Mutating a minibinder against a bacterial folate-pathway enzyme

The target was 2-amino-4-hydroxy-6-hydroxymethyldihydropteridine diphosphokinase, with this sequence: MKSSAIARMIEHAYIGFGTNLGDRWENYNKAVDLLTRQFALLRIARVVESKPVDGVAGGNFLNTVFECRRIENCFMFLRQLQAIELSVGGTTDKHGNARTCDLDILLWGNEIIDTPDLHVPHPRMHLRDFYLIPLCELIPDSVHPVSGKTFKQLLDEIRLISVIGPATQ

The starting binder had 83 residues: MEVKIFFRNGLLFVTIIQNGRRIQAPVRPDVDLEELDERLAGFDPDMDVNIRFENPERPEEYSREFLDELSDYIRDYLEGRLR

Folding the sequences together gives this model.
């Protein structure tokens, strides 16, 4: 286990991004601008294109992962991300509707948070190649706090492939 | 190692490409250059760092002096002279 990989994850939050409605790159650019204004946005992984999973309306997604420095309170962070989602594209139904901007907290350092309003690590990130592929660009050797596996190991275990390749603007 | 610097919507972005990895970092005009360490960490040191400015319509918030200092800092860090 690399000590620098452990130290990196502990200090940071990781946000999964998705968009498949409207001008996807404009939505991405708006999200990046708002995140940069509100947080210490440090790194942005390569953007990928992915097919929607069963039942999700609309076309292909743009997906990436943002790395931010943690603020003091994860619940406040969630509320700020929700405000950014509204600013980019308004409210969308998460039960299969197309999405203008979806911002998911994947990781909050190595913390495990399990409340009715917030689940961290994201409970399905280990099943989502569209999150694991960009996350592995940033912290491939870091360890998922629940499973004890590296994110590269989790990516190797993925069975459902939705990422079709890198996306270019 | 390639480093591309460009502006979008008045904000500077640094894109770093090494061995197939591509990571992008926004840089505010008021950044303390030492704060870039977190953004630049995780790349193997490389004595062949090629820095390019792409379509630089320089916003007034980013002085020419700042861009020179930024470029020098990025090169020094990625070539391993700041560690």
């Amino acid at each position: 286990m690399k000590s620098s990989a452990i130290a990196r994850m502990i200090e940071h939050a990781y946000i999964g991004f998705g968009t498949n409605l409207g001008d996807r790159w404009e939505n991405y650019n708006k999200a990046v601008d708002l995140l940069t204004r509100q947080f210490a946005l440090l790194r942005i992984a390569r953007v990928v294109e992915s097919k929607p999973v069963d039942g999700v309306a609309g076309g292909n997604f743009l997906n990436t992962v943002f790395e931010c420095r943690r603020i003091e309170n994860c619940f406040m962070f969630l509320r700020q991300l929700q405000a950014i989602e509204l600013s980019v594209g308004g409210t969308t139904d998460k039960h299969g509707n197309a999405r203008t901007c979806d911002l998911d907290i994947l990781l909050w350092g190595n913390e495990i948070i399990d409340t009715p309003d917030l689940h961290v690590p994201h409970p399905r990130m280990h099943l989502r190649d569209f999150y694991l592929i960009p996350l592995c660009e940033l912290i491939p050797d870091s360890v998922h706090p629940v499973s004890g596996k590296t994110f590269k190991q989790l990516l190797d275990e993925i069975r459902l492939i939705s990422v079709i390749g890198p996306a270019t603007q | 190692m390639e480093v591309k610097i460009f502006f979008r919507n008045g904000l500077l972005f640094v894109t770093i490409i090494q061995n197939g990895r591509r990571i992008q970092a926004p840089v505010r005009p008021d950044v303390d250059l030492e704060e870039l360490d977190e953004r630049l960490a995780g790349f193997d040191p490389d004595m062949d760092v090629n820095i390019r400015f792409e379509n630089p319509e320089r916003p007034e918030e980013y002085s020419r002096e700042f861009l020179d200092e930024l470029s020098d800092y990025i090169r020094d860090y990625l070539e391993g002279r700041l560690r």

The site centred on target residues L41 to R46, a stretch of strand and loop. The binder's third strand lay along it, with Q24 hydrogen-bonded backbone to backbone with target I44, and also reached target E137 and L138. The binder's first two strands met a target helix at N29, V32 and T36. From the binder's first helix, R39 rested on target L42, while E38 touched target R8, H12, L42 and R69.

All structures and binding outcomes here came from computation, and none was measured. Each round mutated the running best and was compared with it.

Round 1 introduced R22K, R28I and E38D, and the modelled interaction got much weaker. Aspartate is one carbon shorter than glutamate, so it may have fallen short of the hydrogen bond to target H12 and the salt bridge to target R69. The variant could not be placed reliably on the target, leaving that explanation tentative.

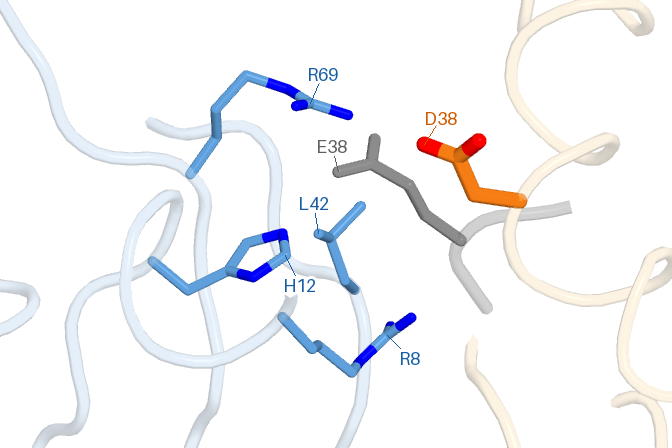
E38D is shown with target R8, H12, L42 and R69, with the old side chain gray, the new one orange and target residues blue. Throughout, dashed lines are the polar contacts of just the one model drawn; only those that persist from model to model count as bonds in the text.

Round 2 tried I23F, A25Q and E38F, for a large predicted loss. Binder I23 had nestled against target R43 and L138, where a ring might be too bulky, and phenylalanine at 38 could not form a salt bridge. The binding geometry was again uncertain, and the starting design remained the running best.

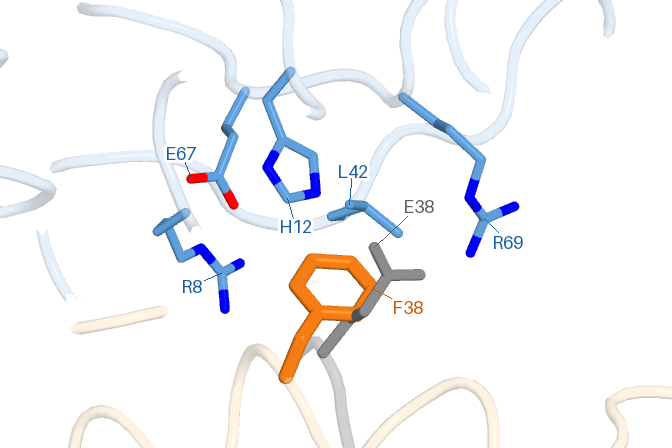
E38F is shown with target R8, H12, L42, E67 and R69, with the variant laid onto the earlier design's pose.

In round 3, R22Q, A25L and D44E made the modelled interaction much stronger. Binder Q22 still lay against target R46 and now formed a backbone hydrogen bond with it, in place of one to target E137. Removing a positive charge beside that arginine plausibly helped. Binder A25 had only grazed target L42, whereas the larger L25 packed against target R43. Binder E44, in a loop, made no lasting contact. The gain came even though binder E38 lost its contacts with target H12, L42 and R69. All three mutations were carried forward, with none separately creditable.

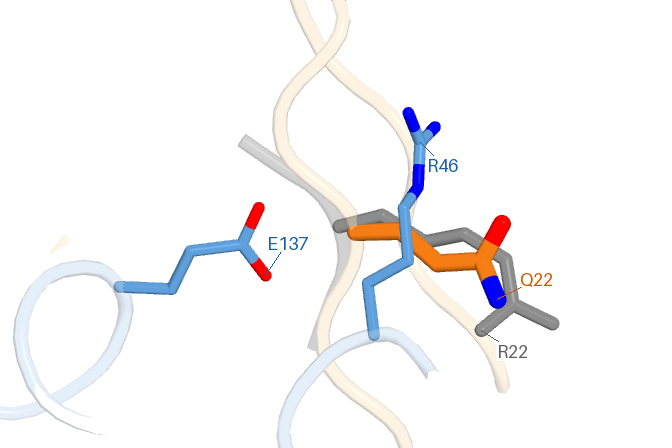
R22Q is shown with target R46 and E137.

Round 4 combined R8M, F13I and Q24E and brought a predicted loss. Binder M8 lay against target N29 and V32, but gave up the arginine's hydrogen bond to N29 and its salt bridge to target D33. Binder I13 no longer reached V32 as the phenylalanine had, while E24 kept the backbone bond to target I44. The lost polar contacts were one possible cause.

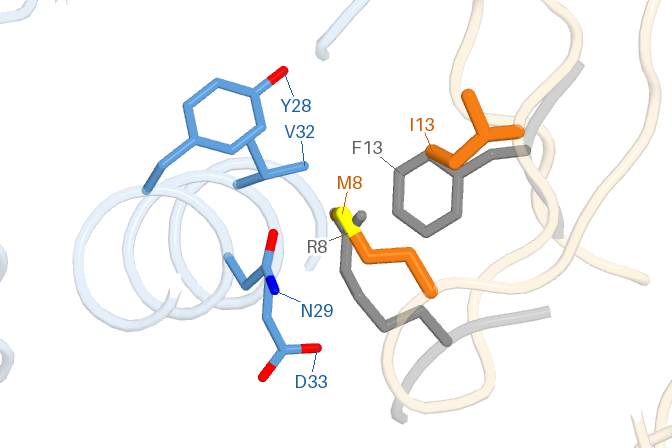
R8M and F13I are shown with target Y28, N29, V32 and D33.

Round 5 paired Q24E with R39M, giving a large predicted gain. Binder R39 had hydrogen-bonded to the backbone of target L42 and touched both L42 and R43. Methionine kept only the L42 packing, but a neutral, greasy side chain may have better suited a leucine next to an arginine. Binder E24 preserved the bond to target I44, and its negative charge may have complemented this arginine-rich face. Binder Q22 regained its bond to target E137, and E38 recovered its contacts with target H12 and L42. Both mutations joined the running best.

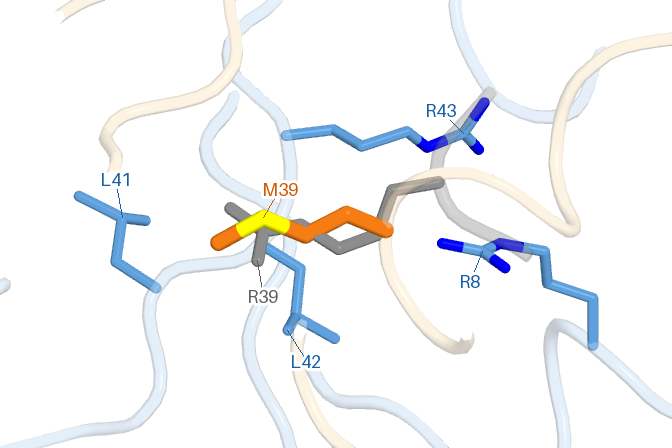
R39M is shown with target R8, L41, L42 and R43.

With E24D and R28F in round 6, the modelled interaction weakened sharply. Binder D24 retained the backbone bond to target I44, and F28 settled on target T36, which the arginine had only skimmed. The contacts did not explain the loss, although aspartate is generally a poor strand former.

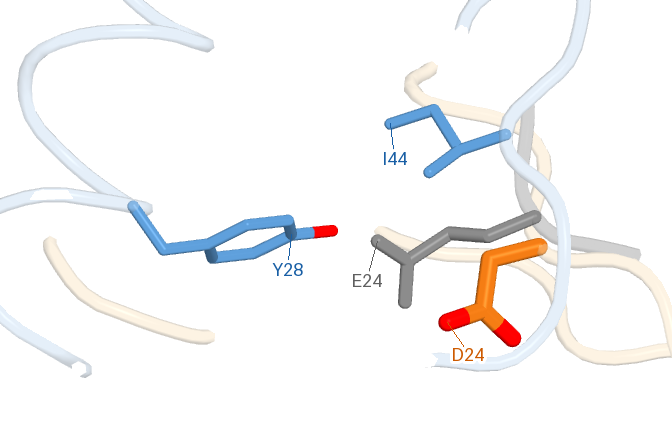
E24D is shown with target Y28 and I44.

Round 7 brought P26A, E35K and E38H, and a large predicted loss followed. Binder P26 had fitted against target T36, L41 and I44; alanine exchanged all that packing for a backbone bond to target L42. Binder H38 hydrogen-bonded to target H12 and E67 but lacked the salt bridge to R69, and K35 scarcely met the target. New hydrogen bonds apparently could not replace the lost packing and charge pairing.

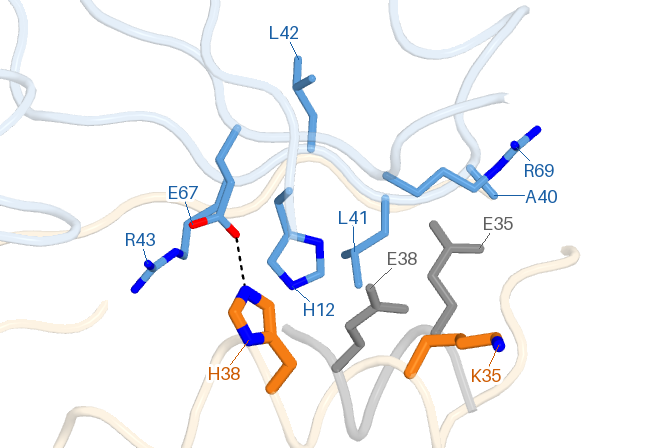
E38H and E35K are shown with target H12, A40, L41, L42, R43, E67 and R69.

R21S and R28T, in round 8, left the modelled interaction essentially unchanged. Serine gave up binder R21's packing and hydrogen bond with target E137, but also removed a positive charge near target R43, so the effects may have cancelled. Binder T28 stayed at the fringe of the site, as the arginine had. Neither mutation was kept.

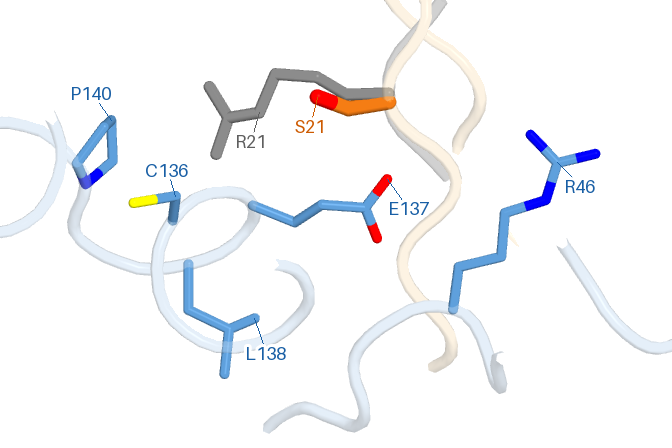
R21S is shown with target R46, C136, E137, L138 and P140.

Round 9 made L25I and E38D, and the modelled interaction became far weaker. Isoleucine, which branches closer to the backbone than leucine, lost the packing on target R43. Binder D38 held only its backbone bond to target R8, losing H12, L42 and R69. Both mutations preserved chemical character, which suggested that reach and shape mattered too.

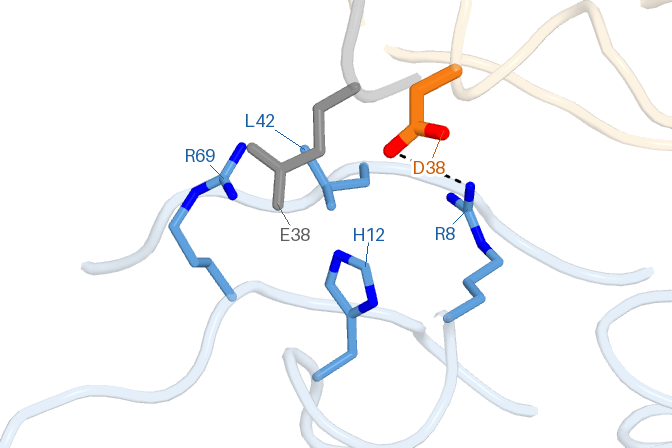
E38D is shown with target R8, H12, L42 and R69.

Round 10 tested R21W and R28N, with a predicted loss. The tryptophan covered target C136 and E137, but the hydrogen bonds to E137 from binder positions 21 and 22 both disappeared. Binder N28 only brushed target T36. The ring may have disturbed the neighbouring strand contact more than its packing repaid.

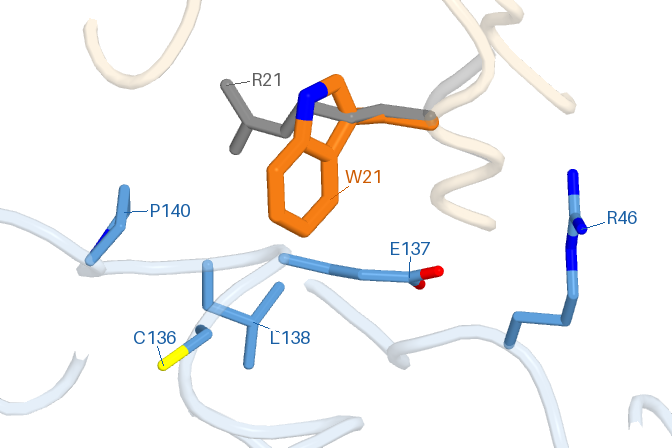
R21W is shown with target R46, C136, E137, L138 and P140.

Round 11 applied F13I, Q22T and E35K, with no clear predicted change. Binder I13 again lost target V32. Binder T22 dropped the backbone bond to target R46 but still packed against it and still bonded to E137. Binder K35 added packing on target A40 and L42, perhaps offsetting those losses. The running best stayed as it was.

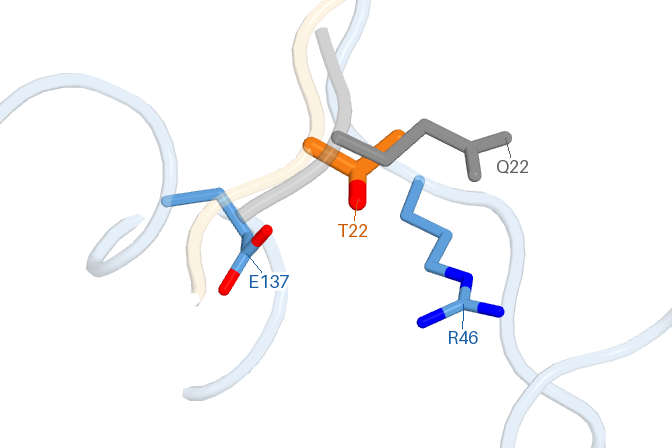
Q22T is shown with target R46 and E137.

In round 12, Q22V and M39L weakened the modelled interaction. Valine made the same contacts at binder position 22 as threonine had, which cast more suspicion on position 39. There, leucine sat on target L41 instead of L42, and binder E38 shifted the same way. Methionine's longer, flexible chain may have fitted L42 better.

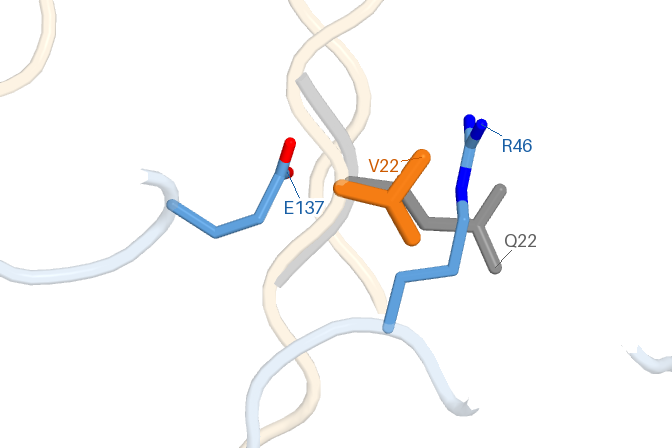
Q22V is shown with target R46 and E137.

Round 13 combined R28H and E38L, producing a large predicted loss. Binder H28 remained peripheral. Binder L38 packed against target R8, H12 and L42, but could neither hydrogen-bond to H12 nor pair with R69. Filling this polar spot with hydrocarbon seemed a poor substitute for a carboxylate.

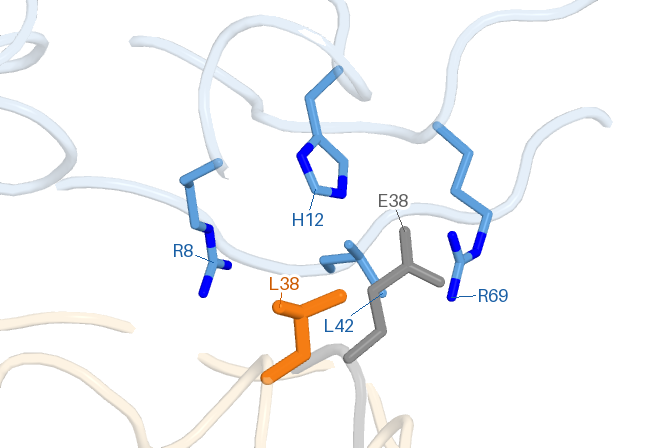
E38L is shown with target R8, H12, L42 and R69.

R21Y, R28H and E35R made up round 14, and the modelled interaction got much weaker. Like tryptophan, tyrosine at binder position 21 rested on target E137 while both hydrogen bonds to that residue vanished. Binder H28 packed on target T36, and R35 reached target A40 and the backbone of L41. These added contacts did not rescue the design, possibly because R35 also brought positive charge near target R69.

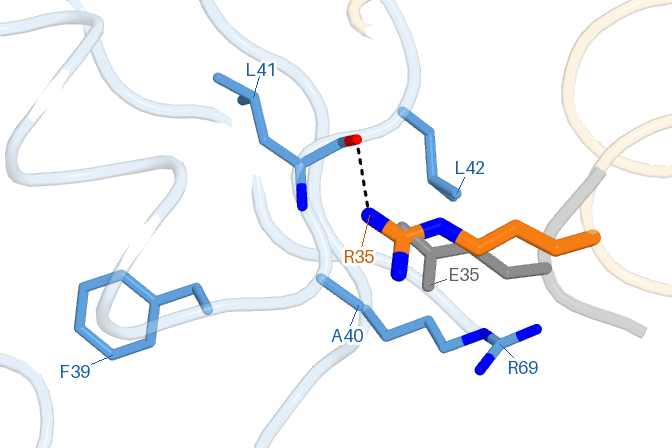
E35R is shown with target F39, A40, L41, L42 and R69.

Round 15 introduced F13L, L25Q and M39N, for a steep predicted loss. Three packing contacts went: binder 13 with target V32, 25 with target R43, and 39 with target L42. Binder N39 instead hydrogen-bonded to target R8 and the L42 backbone and touched R43, while binder Q22 and E38 lost their bonds to target R46 and H12. The result suggested that this part of the interface favored nonpolar side chains.

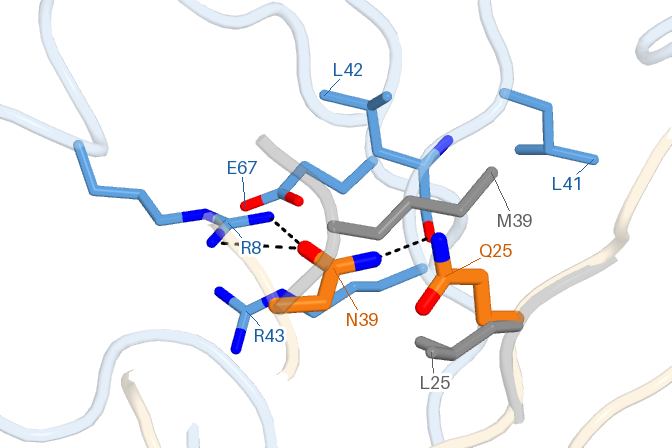
M39N and L25Q are shown with target R8, L41, L42, R43 and E67.

Round 16 tried R28M and A41F, and the modelled interaction got weaker. Both residues had been at the margin, and both found partners: binder M28 on target T36 and binder F41 on target S4. The added contacts offered no clear reason for the loss.

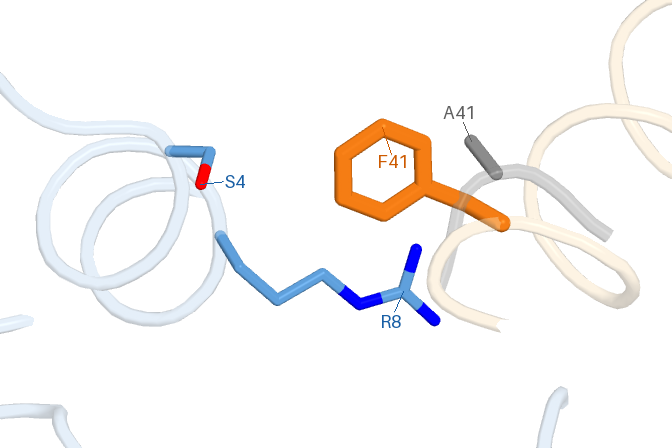
A41F is shown with target S4 and R8.

Round 17 made R8Y and L11Y, resulting in a large predicted loss. Binder Y8 kept a hydrogen bond to target N29 and added packing there, while Y11 pressed on target T36, which the leucine had hardly reached. Again the contacts did not account for the outcome.

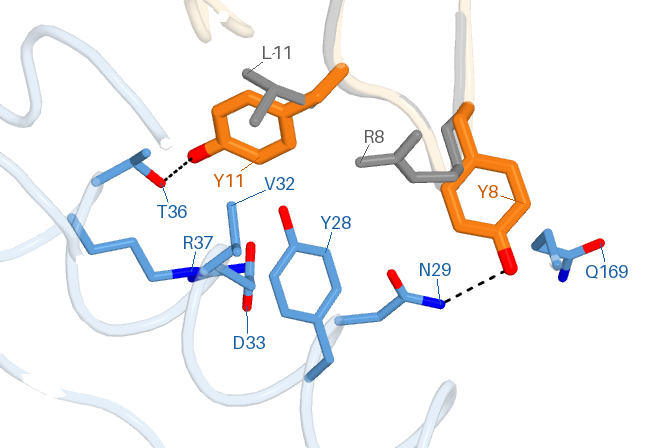
R8Y and L11Y are shown with target Y28, N29, V32, D33, T36, R37 and Q169.

The best design overall came from round 5 and carried R22Q, Q24E, A25L, R39M and D44E. Its interface was modelled with confidence, and its predicted binding was much stronger than that of the start.

Its sequence was: MEVKIFFRNGLLFVTIIQNGRQIELPVRPDVDLEELDEMLAGFEPDMDVNIRFENPERPEEYSREFLDELSDYIRDYLEGRLR

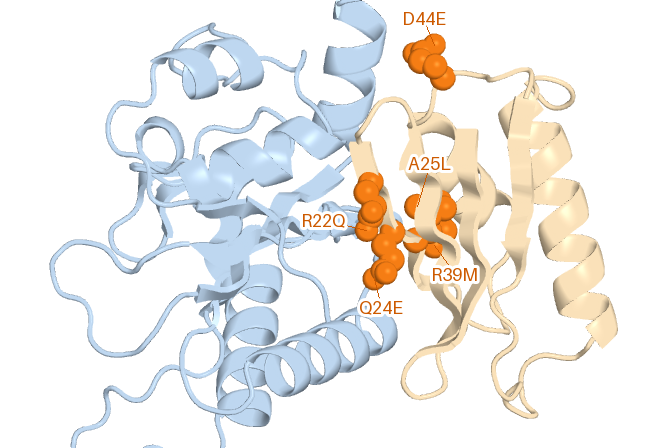
The whole final complex is shown with the target pale blue, the binder pale orange and side chains that differ from the start as orange spheres.

The predictions favored a binder strand paired with the target backbone at I44 and R46, although no mutation was tested alone and each preference is an inference. Along that strand, they favored a neutral polar residue at 22, isoleucine at 23 against target R43 and L138, glutamate at 24, leucine at 25 against target R43, and proline at 26 against target T36, L41 and I44. On the binder helix, they favored flexible, nonpolar methionine at 39 over target L42 and a full-length glutamate at 38 for target H12 and R69. Every variant that replaced E38 showed a large predicted loss.

Binder positions 13, 21, 28 and 35 tolerated some substitutions, without a predicted gain. The changes to avoid were shorter acids at 24 or 38, a polar or beta-branched residue at 25, and bulky rings at 8, 11, 21, 28 or 41. Extra contacts at the rim repeatedly failed to strengthen the modelled interaction, which appeared to depend more on shape and charge around target L42 to R46.